# Designing a nanobody against a RidA family protein

The target is a RidA family protein from Pseudomonadota.

Target sequence: MSTAATAQGTLLFVAGQVPMRAGKPNGEDITTQTHAVIDMIRNILVRHGCSLSDIVKTTIWLTDARDYPAFNSAYAAHFCTDAPARSTVISQLIAPVKIEMEAIAVLPNSP

Starting nanobody, numbered sequentially along its chain: DVQLQASGGGSVQAGGSLRLSCVASQNILNFDVLGWYRQVPGSQRERVALIAAGTARYAGSVEGRFTISRDNAKNSIYLQMNNLKPEDSAVYYCRASATTAYWGQGTQVTVSS

Structure prediction before any mutation:
């Protein structure tokens, strides 16, 4: 987890994603829901010509602090090198899920 | 770790063609975005062409003249550059990204008037 990140270029703001599928949570546990929400973010990024590696900031809302270790392990599989700056907090959510996540990416136009 | 080896640059007269190649050390199906960038000394590196979600996209300055393509069996990414102009002179870098981004070492393209 990075303490800071710097970036230059066009900002892409990915709206908060919730792991819902066909009106229901996509997965029953936090591990499955974490992978699901990150995959939703990945798909949005790809449609804009970028990938998870272009994310500079993530914000995560969890509903249960006891889920943090399993969430963190699933998250780390997607952000293993040069991880974005991250905020993780506890909050009630509008959707009936365990996690909501948003991201800020930078479209690279230089190294 | 992934290695990207760019080649195919060289010198050509205006109006000529070049084909750049980039060979990856891993399966390119593992990446979400494949692309080519270019950089002139003193300027920022600019995106030239990319493939994402099965769709090719181009900078306006090269659209209609350049074609990005891929060969999954050869783990290779290509940039066909036609009707080259002096303004296309730059070091060209391939990039492949998913959870991590990797860059090729660059290949010089020089277009003379």

All structures and binding effects here come from computation, not from measurement.

## 1. Asp32Ser + Ala53Trp

The binder's Asp32, in CDR1, forms a salt bridge with target Arg42 and rests against Val46 on the same helix. Ala53, in CDR2, grazes that valine. In our computational screen, the pair is predicted to weaken binding greatly.

No reliable pose emerges. Losing the salt bridge is a plausible cause, though this design cannot separate the two mutations. Neither is kept.

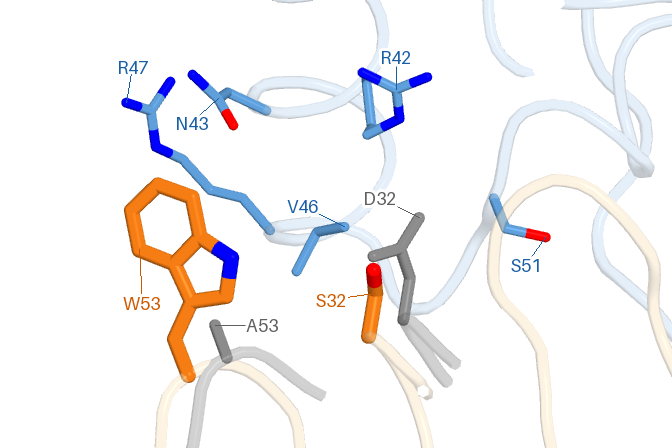
Asp32Ser + Ala53Trp near target Arg42, Asn43 and Val46, with old side chains gray, new ones orange and target residues blue. In every panel, a dashed line is a polar contact in that particular model; the discussion ignores those that don't recur across predictions.

## 2. Val33Phe + Arg57Trp

Val33, in CDR1, lies against target Gly49 and Cys50, while Arg57, in CDR2, contacts target His48 and hydrogen-bonds to its backbone. The computed binding call is a large loss.

The binder cannot be placed with confidence. Either aromatic ring may be too bulky for this surface, and both are dropped.

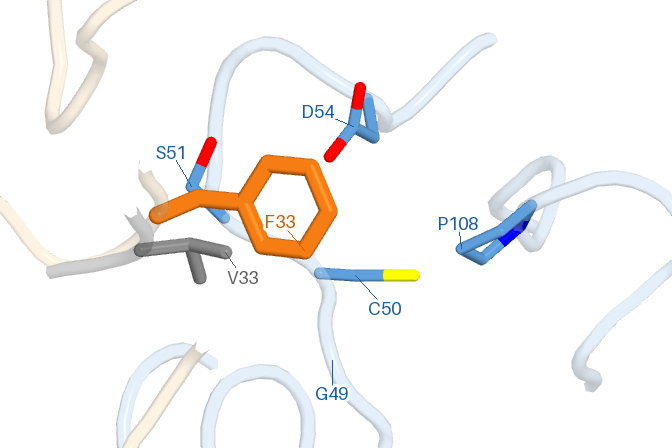
Val33Phe beside target Gly49, Cys50 and Ser51.

## 3. Ala53Trp + Ala98Tyr

Binder Ala53 just reaches target Val46, and Ala98, in CDR3, hydrogen-bonds through its backbone to target Ser51, Leu52 and Ser53. On this prediction, the mutations would make binding little different.

Trp53 covers target Arg42, Asn43 and Val46. Tyr98 keeps the backbone bonds and also meets that arginine, while binder Arg57 loses its hydrogen bond. Since tryptophan seems tolerated at 53, Asp32Ser becomes the likelier problem in design 1. The starting sequence remains the best design so far.

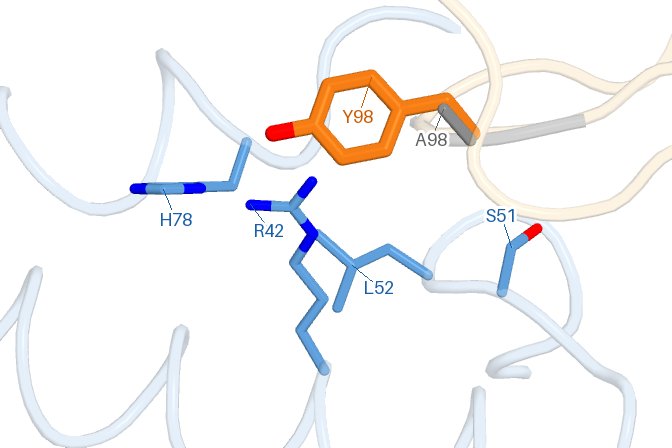
Ala98Tyr with target Arg42, Ser51, Leu52 and His78.

## 4. Ala52Lys + Ala101Thr

Ala52, in CDR2, sits against target Val46, and Ala101, in CDR3, brushes target Ser53. By the modelling, this pair probably impairs binding severely.

There is no dependable pose to inspect. A long, charged lysine may fit poorly where a methyl group meets a hydrophobic valine, although the threonine could contribute. Both are discarded.

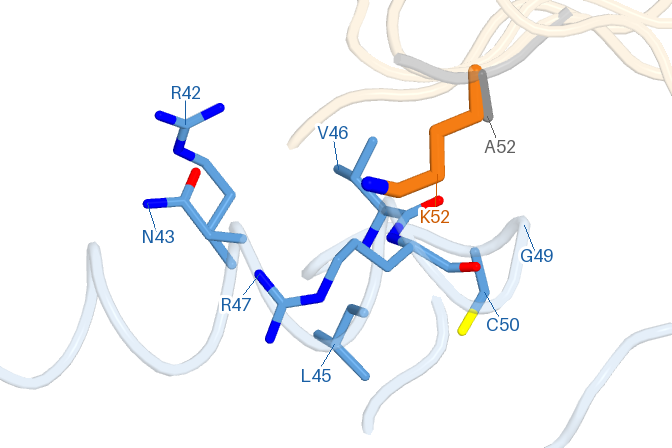
Ala52Lys laid onto the earlier design's pose, near target Arg42, Val46 and Gly49.

## 5. Asp32Tyr + Ser97Asn

Binder Asp32 pairs with target Arg42, and Ser97, in CDR3, hydrogen-bonds to target Ser51. The mutations are evaluated for their effect on binding, and the prediction is strongly unfavorable.

No convincing complex forms. As in design 1, position 32 loses its negative charge, which again suggests that the salt bridge matters. The starting design stays.

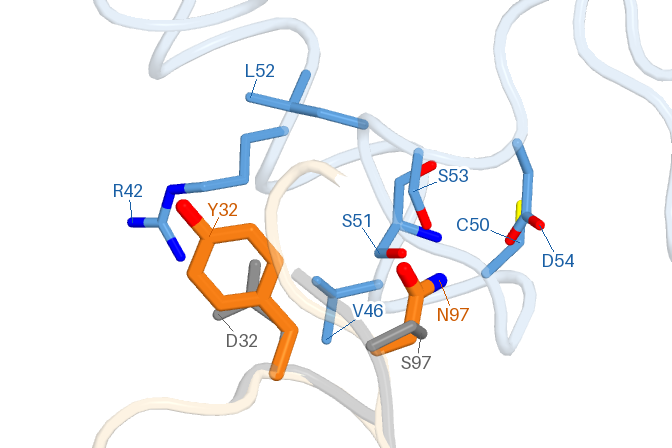
Asp32Tyr + Ser97Asn laid onto the earlier design's pose, with target Arg42, Val46, Ser51 and Asp54.

## 6. Asp32Glu + Ala98Tyr

Binder Asp32 contacts target Arg42 and Val46, and the backbone of Ala98 holds target residues 51 to 53. Our screen predicts that these mutations weaken binding.

Glu32 keeps the salt bridge, and Tyr98 keeps the backbone bonds while leaning on target Arg42. Binder Trp103 gains contact with target Ser110, but binder Ala52 leaves target Val46 and binder Arg57 loses its hydrogen bond. The longer glutamate may shift the fit, or Tyr98 may carry a cost that Trp53 masks in design 3. Neither mutation is kept.

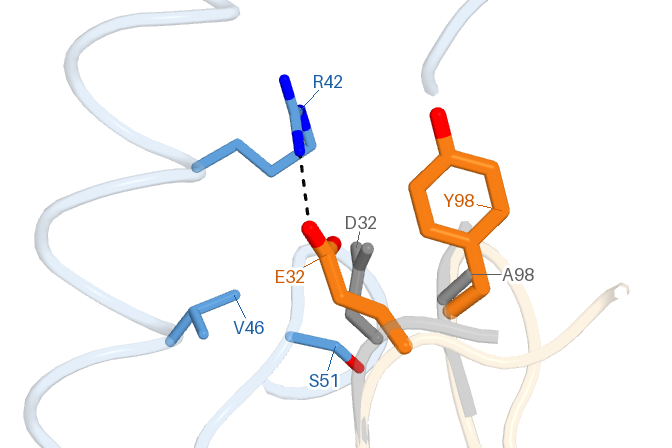
Asp32Glu + Ala98Tyr around target Arg42, Val46 and Ser51.

## 7. Asn30Ser + Thr100Arg

Asn30, in CDR1, has no lasting contact with the target, while Thr100, in CDR3, hydrogen-bonds to target Thr81. The computed binding call is a gain.

Ser30 makes no steady contact either, and Arg100 only skims target Ser53 and Thr81. Binder Arg47 and Arg57 lose their bonds to the backbones of target Gly49 and His48, respectively. The contacts do not explain the gain. This becomes the best design so far, and both mutations carry forward.

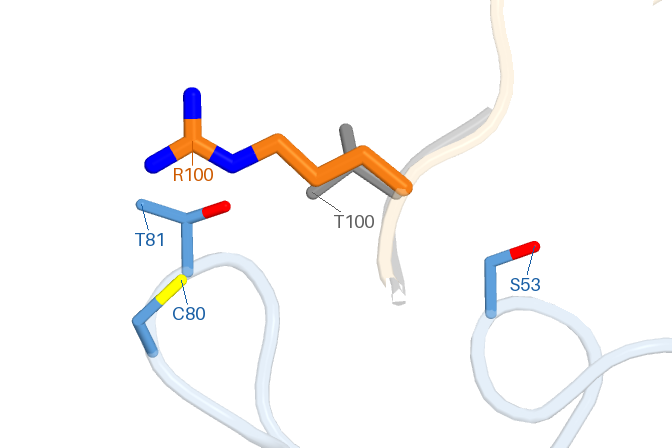
Thr100Arg near target Ser53, Cys80 and Thr81.

## 8. Thr55Ile + Thr99Ser

Thr55, in CDR2, has no consistent partner, and Thr99, in CDR3, lightly touches target Leu52, Ser53 and His78. On this prediction, binding would be about the same.

The new residues are just as peripheral, which may be why little changes. Elsewhere, the binder gains packing against target Gln8 and loses some against target Val46, Pro108 and Pro111. Design 7 stays.

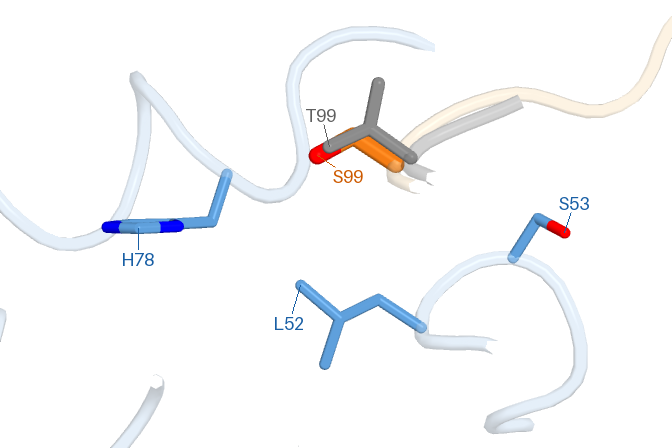
Thr99Ser beside target Leu52, Ser53 and His78.

## 9. Val33Thr + Ala101Gln

Binder Val33 rests on target Gly49 and Cys50, and binder Ala101 hardly reaches target Ser53. The calculation says that the pair probably impairs binding.

Thr33 retains only the cysteine contact, and Gln101 remains marginal. New packing appears at target Gly49, Ser51 and Cys80, while the contacts lost in design 8 are lost again. Threonine has roughly valine's shape, so its polar hydroxyl may be the problem, though Gln101 cannot be excluded. Both are dropped.

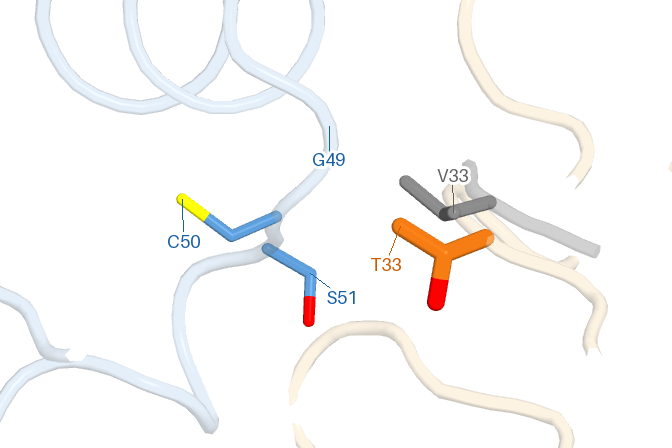
Val33Thr with target Gly49, Cys50 and Ser51.

## 10. Asp32Tyr + Arg100Leu

Binder Asp32 makes the salt bridge to target Arg42, while binder Arg100 grazes target Ser53 and Thr81. Evaluated for binding, the pair receives a strongly unfavorable prediction.

No trustworthy pose results. Asp32Tyr now gives this outcome with two different partners, pointing to the missing aspartate, and the effect of Leu100 remains unknown. Design 7 stays.

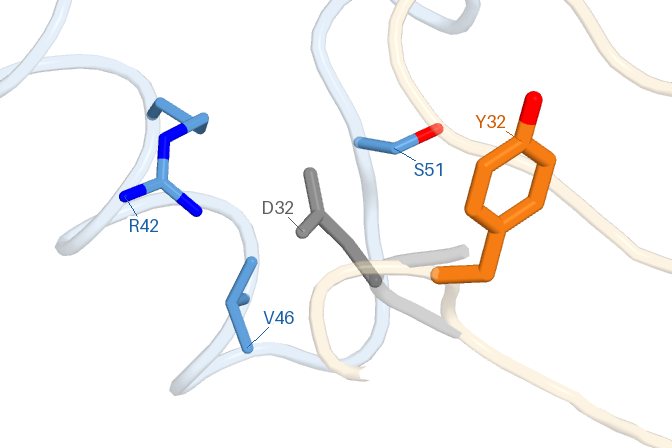
Asp32Tyr laid onto the earlier design's pose, near target Arg42, Val46 and Ser51.

## 11. Arg57Gln + Ala98Leu

In the best design so far, binder Arg57 hydrogen-bonds to the backbone of target Arg47, and binder Ala98 bonds to target residues 51 to 53. In our screen, the mutations are predicted to weaken binding.

Gln57 only brushes target residues 46 to 49. Leu98 reaches target Arg42 but gives up one hydrogen bond to target Ser53. The bonds lost at either position may outweigh the added packing, and neither mutation is kept.

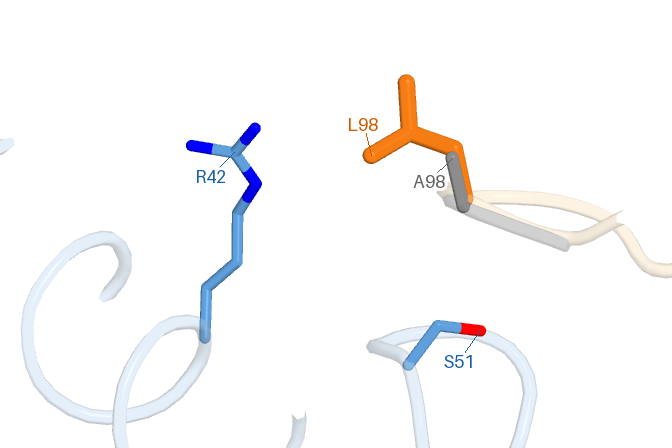
Ala98Leu beside target Arg42 and Ser51.

## 12. Arg57Lys + Ser97Asn

Binder Arg57 bonds to the backbone of target Arg47, and binder Ser97 to target Ser51. The computed binding call is a loss.

Lys57 scarcely meets that arginine, and Asn97 switches its hydrogen bonding to target Ser53 and Asp54. Binder Asp32 picks up target Ser51, binder Ala59 replaces Arg45 against target Pro111, and binder Arg95 leaves target Pro108. The larger asparagine may disturb a closely fitted polar network, but its effect is not isolated. Design 7 stays.

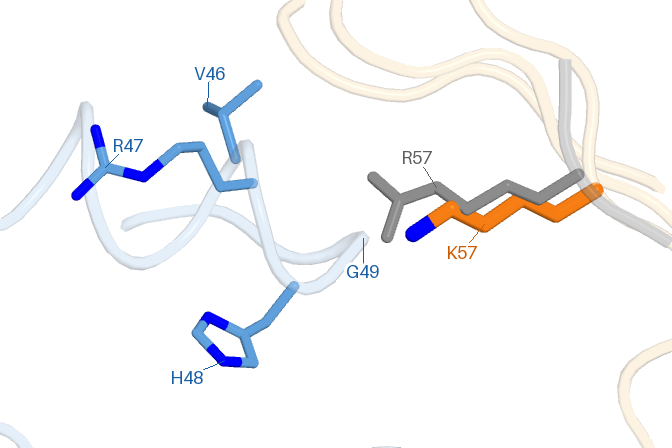
Arg57Lys near target Val46, Arg47, His48 and Gly49.

## 13. Ala53Tyr + Arg57Met

Binder Ala53 makes only glancing contact with target Val46, and binder Arg57 bonds to the backbone of target Arg47. On this prediction, the pair would make binding stronger.

Tyr53 hydrogen-bonds to target Arg42 and Asn43 and lies against Asn43 and Val46, whereas Met57 touches the target only lightly. Binder Val33 trades target Cys50 for Val46, and framework Gln44 and Trp103 gain packing against target Asn109 and Pro108, respectively. Fuller coverage of the helix plausibly helps, though Met57 may share the credit. Both carry forward in the new best design so far.

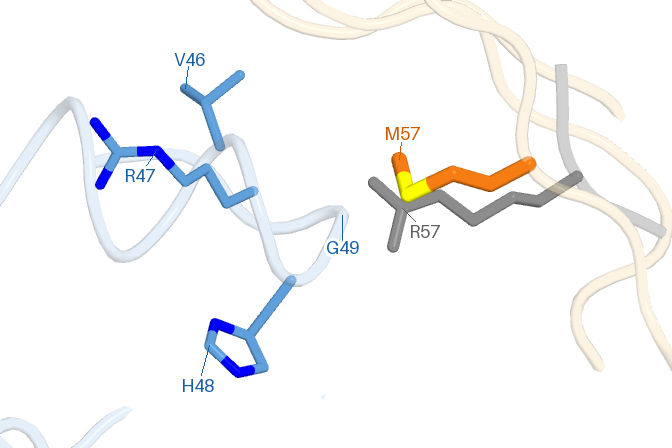
Arg57Met near target Val46, Arg47, His48 and Gly49.

## 14. Tyr53Leu + Thr99Ser

Binder Tyr53 engages target Arg42, Asn43 and Val46, while binder Thr99 skims target Leu52, Ser53 and His78. As modelled, the pair probably makes little difference to binding.

Leu53 keeps only the valine contact, and Ser99 stays marginal. This suggests that the tyrosine's hydrogen bonds are dispensable, perhaps because water can satisfy the same groups. Design 13 stays.

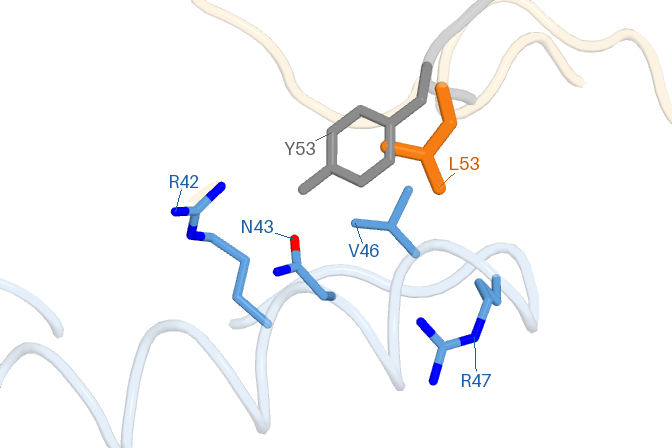
Tyr53Leu with target Arg42, Asn43, Val46 and Arg47.

## 15. Tyr53Leu + Thr55Ile

Binder Tyr53 sits on the target helix at Arg42, Asn43 and Val46, and binder Thr55 has no stable contact. The pair is evaluated for its effect on binding, and the prediction is neutral.

Leu53 again rests on target Val46, and Ile55 finds no steady partner. The repeated result supports the idea that hydrophobic contact is enough at position 53. Neither mutation is adopted.

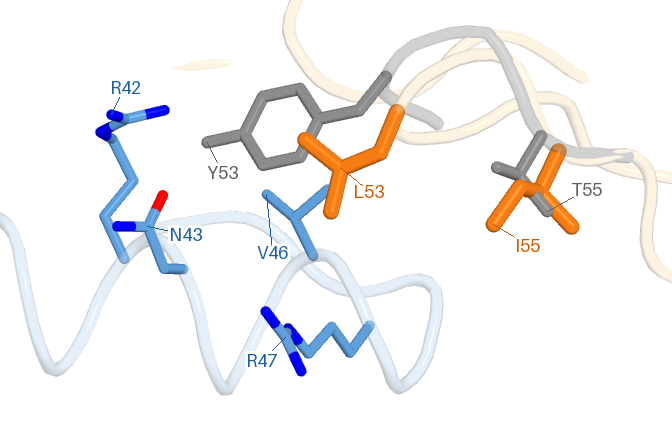
Tyr53Leu + Thr55Ile with target Arg42, Asn43, Val46 and Arg47.

## 16. Asp32Ser + Ala52His

Binder Asp32 pairs with target Arg42, and both it and binder Ala52 contact target Val46. Our screen predicts that the mutations weaken binding greatly.

The binder has no reliable placement. The lost salt bridge, crowding by histidine, or both could be responsible, and the pair is discarded.

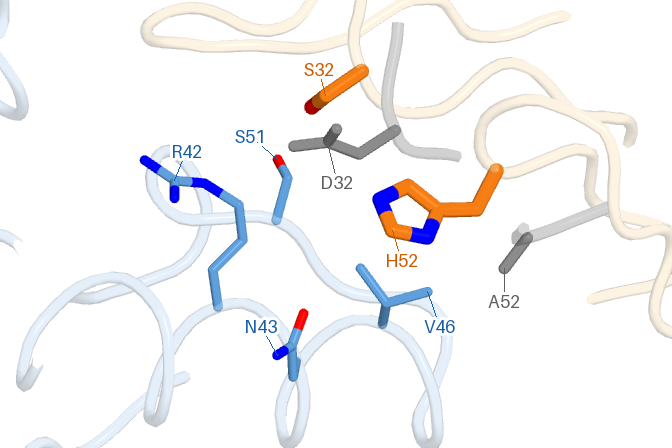
Asp32Ser + Ala52His near target Arg42, Asn43, Val46 and Ser51.

## What the target wants from a binder

The best design overall is design 13, carrying Asn30Ser + Ala53Tyr + Arg57Met + Thr100Arg. It is predicted to bind far better than the starting nanobody, and its interface is modelled with confidence.

Final sequence: DVQLQASGGGSVQAGGSLRLSCVASQNILSFDVLGWYRQVPGSQRERVALIAYGTAMYAGSVEGRFTISRDNAKNSIYLQMNNLKPEDSAVYYCRASATRAYWGQGTQVTVSS

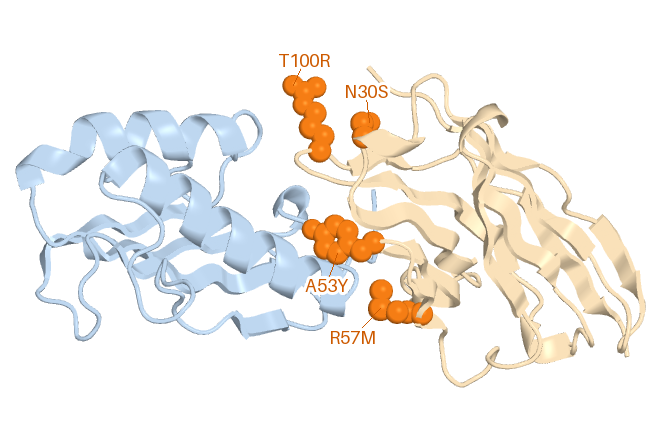
The whole final complex, with the target pale blue, the binder pale orange and the side chains that differ from the start as orange spheres.

The predictions most consistently favor aspartate at binder position 32, paired with target Arg42. Every design that removes this charge loses a reliable pose, and even the one with glutamate fares worse. Around target Val46 and Gly49, they favor a binder with compact, nonpolar Val33 and Ala52, and with tyrosine or leucine at 53 alongside Met57.

In CDR3, the favored arrangement has Arg95 in a salt bridge with target Asp54, while small Ser97 and the backbone of Ala98 hydrogen-bond around target Ser51 and Ser53. Binder Arg100, favored together with Ser30, hydrogen-bonds to target Thr81 in the final model. Framework Tyr37, Gln44, Arg45 and Trp103 hold the target's tail from Pro108 to Pro111, although these positions, like Arg95, are never varied. Binder positions 55 and 99 tolerate the substitutions tried.

The predictions argue against removing the binder's Asp32, placing bulky or polar residues at 33 or 52, and enlarging Ser97, and they show no benefit from larger residues at 98 or 101. Because every mutation is tested in a pair, these preferences for single positions remain inferences.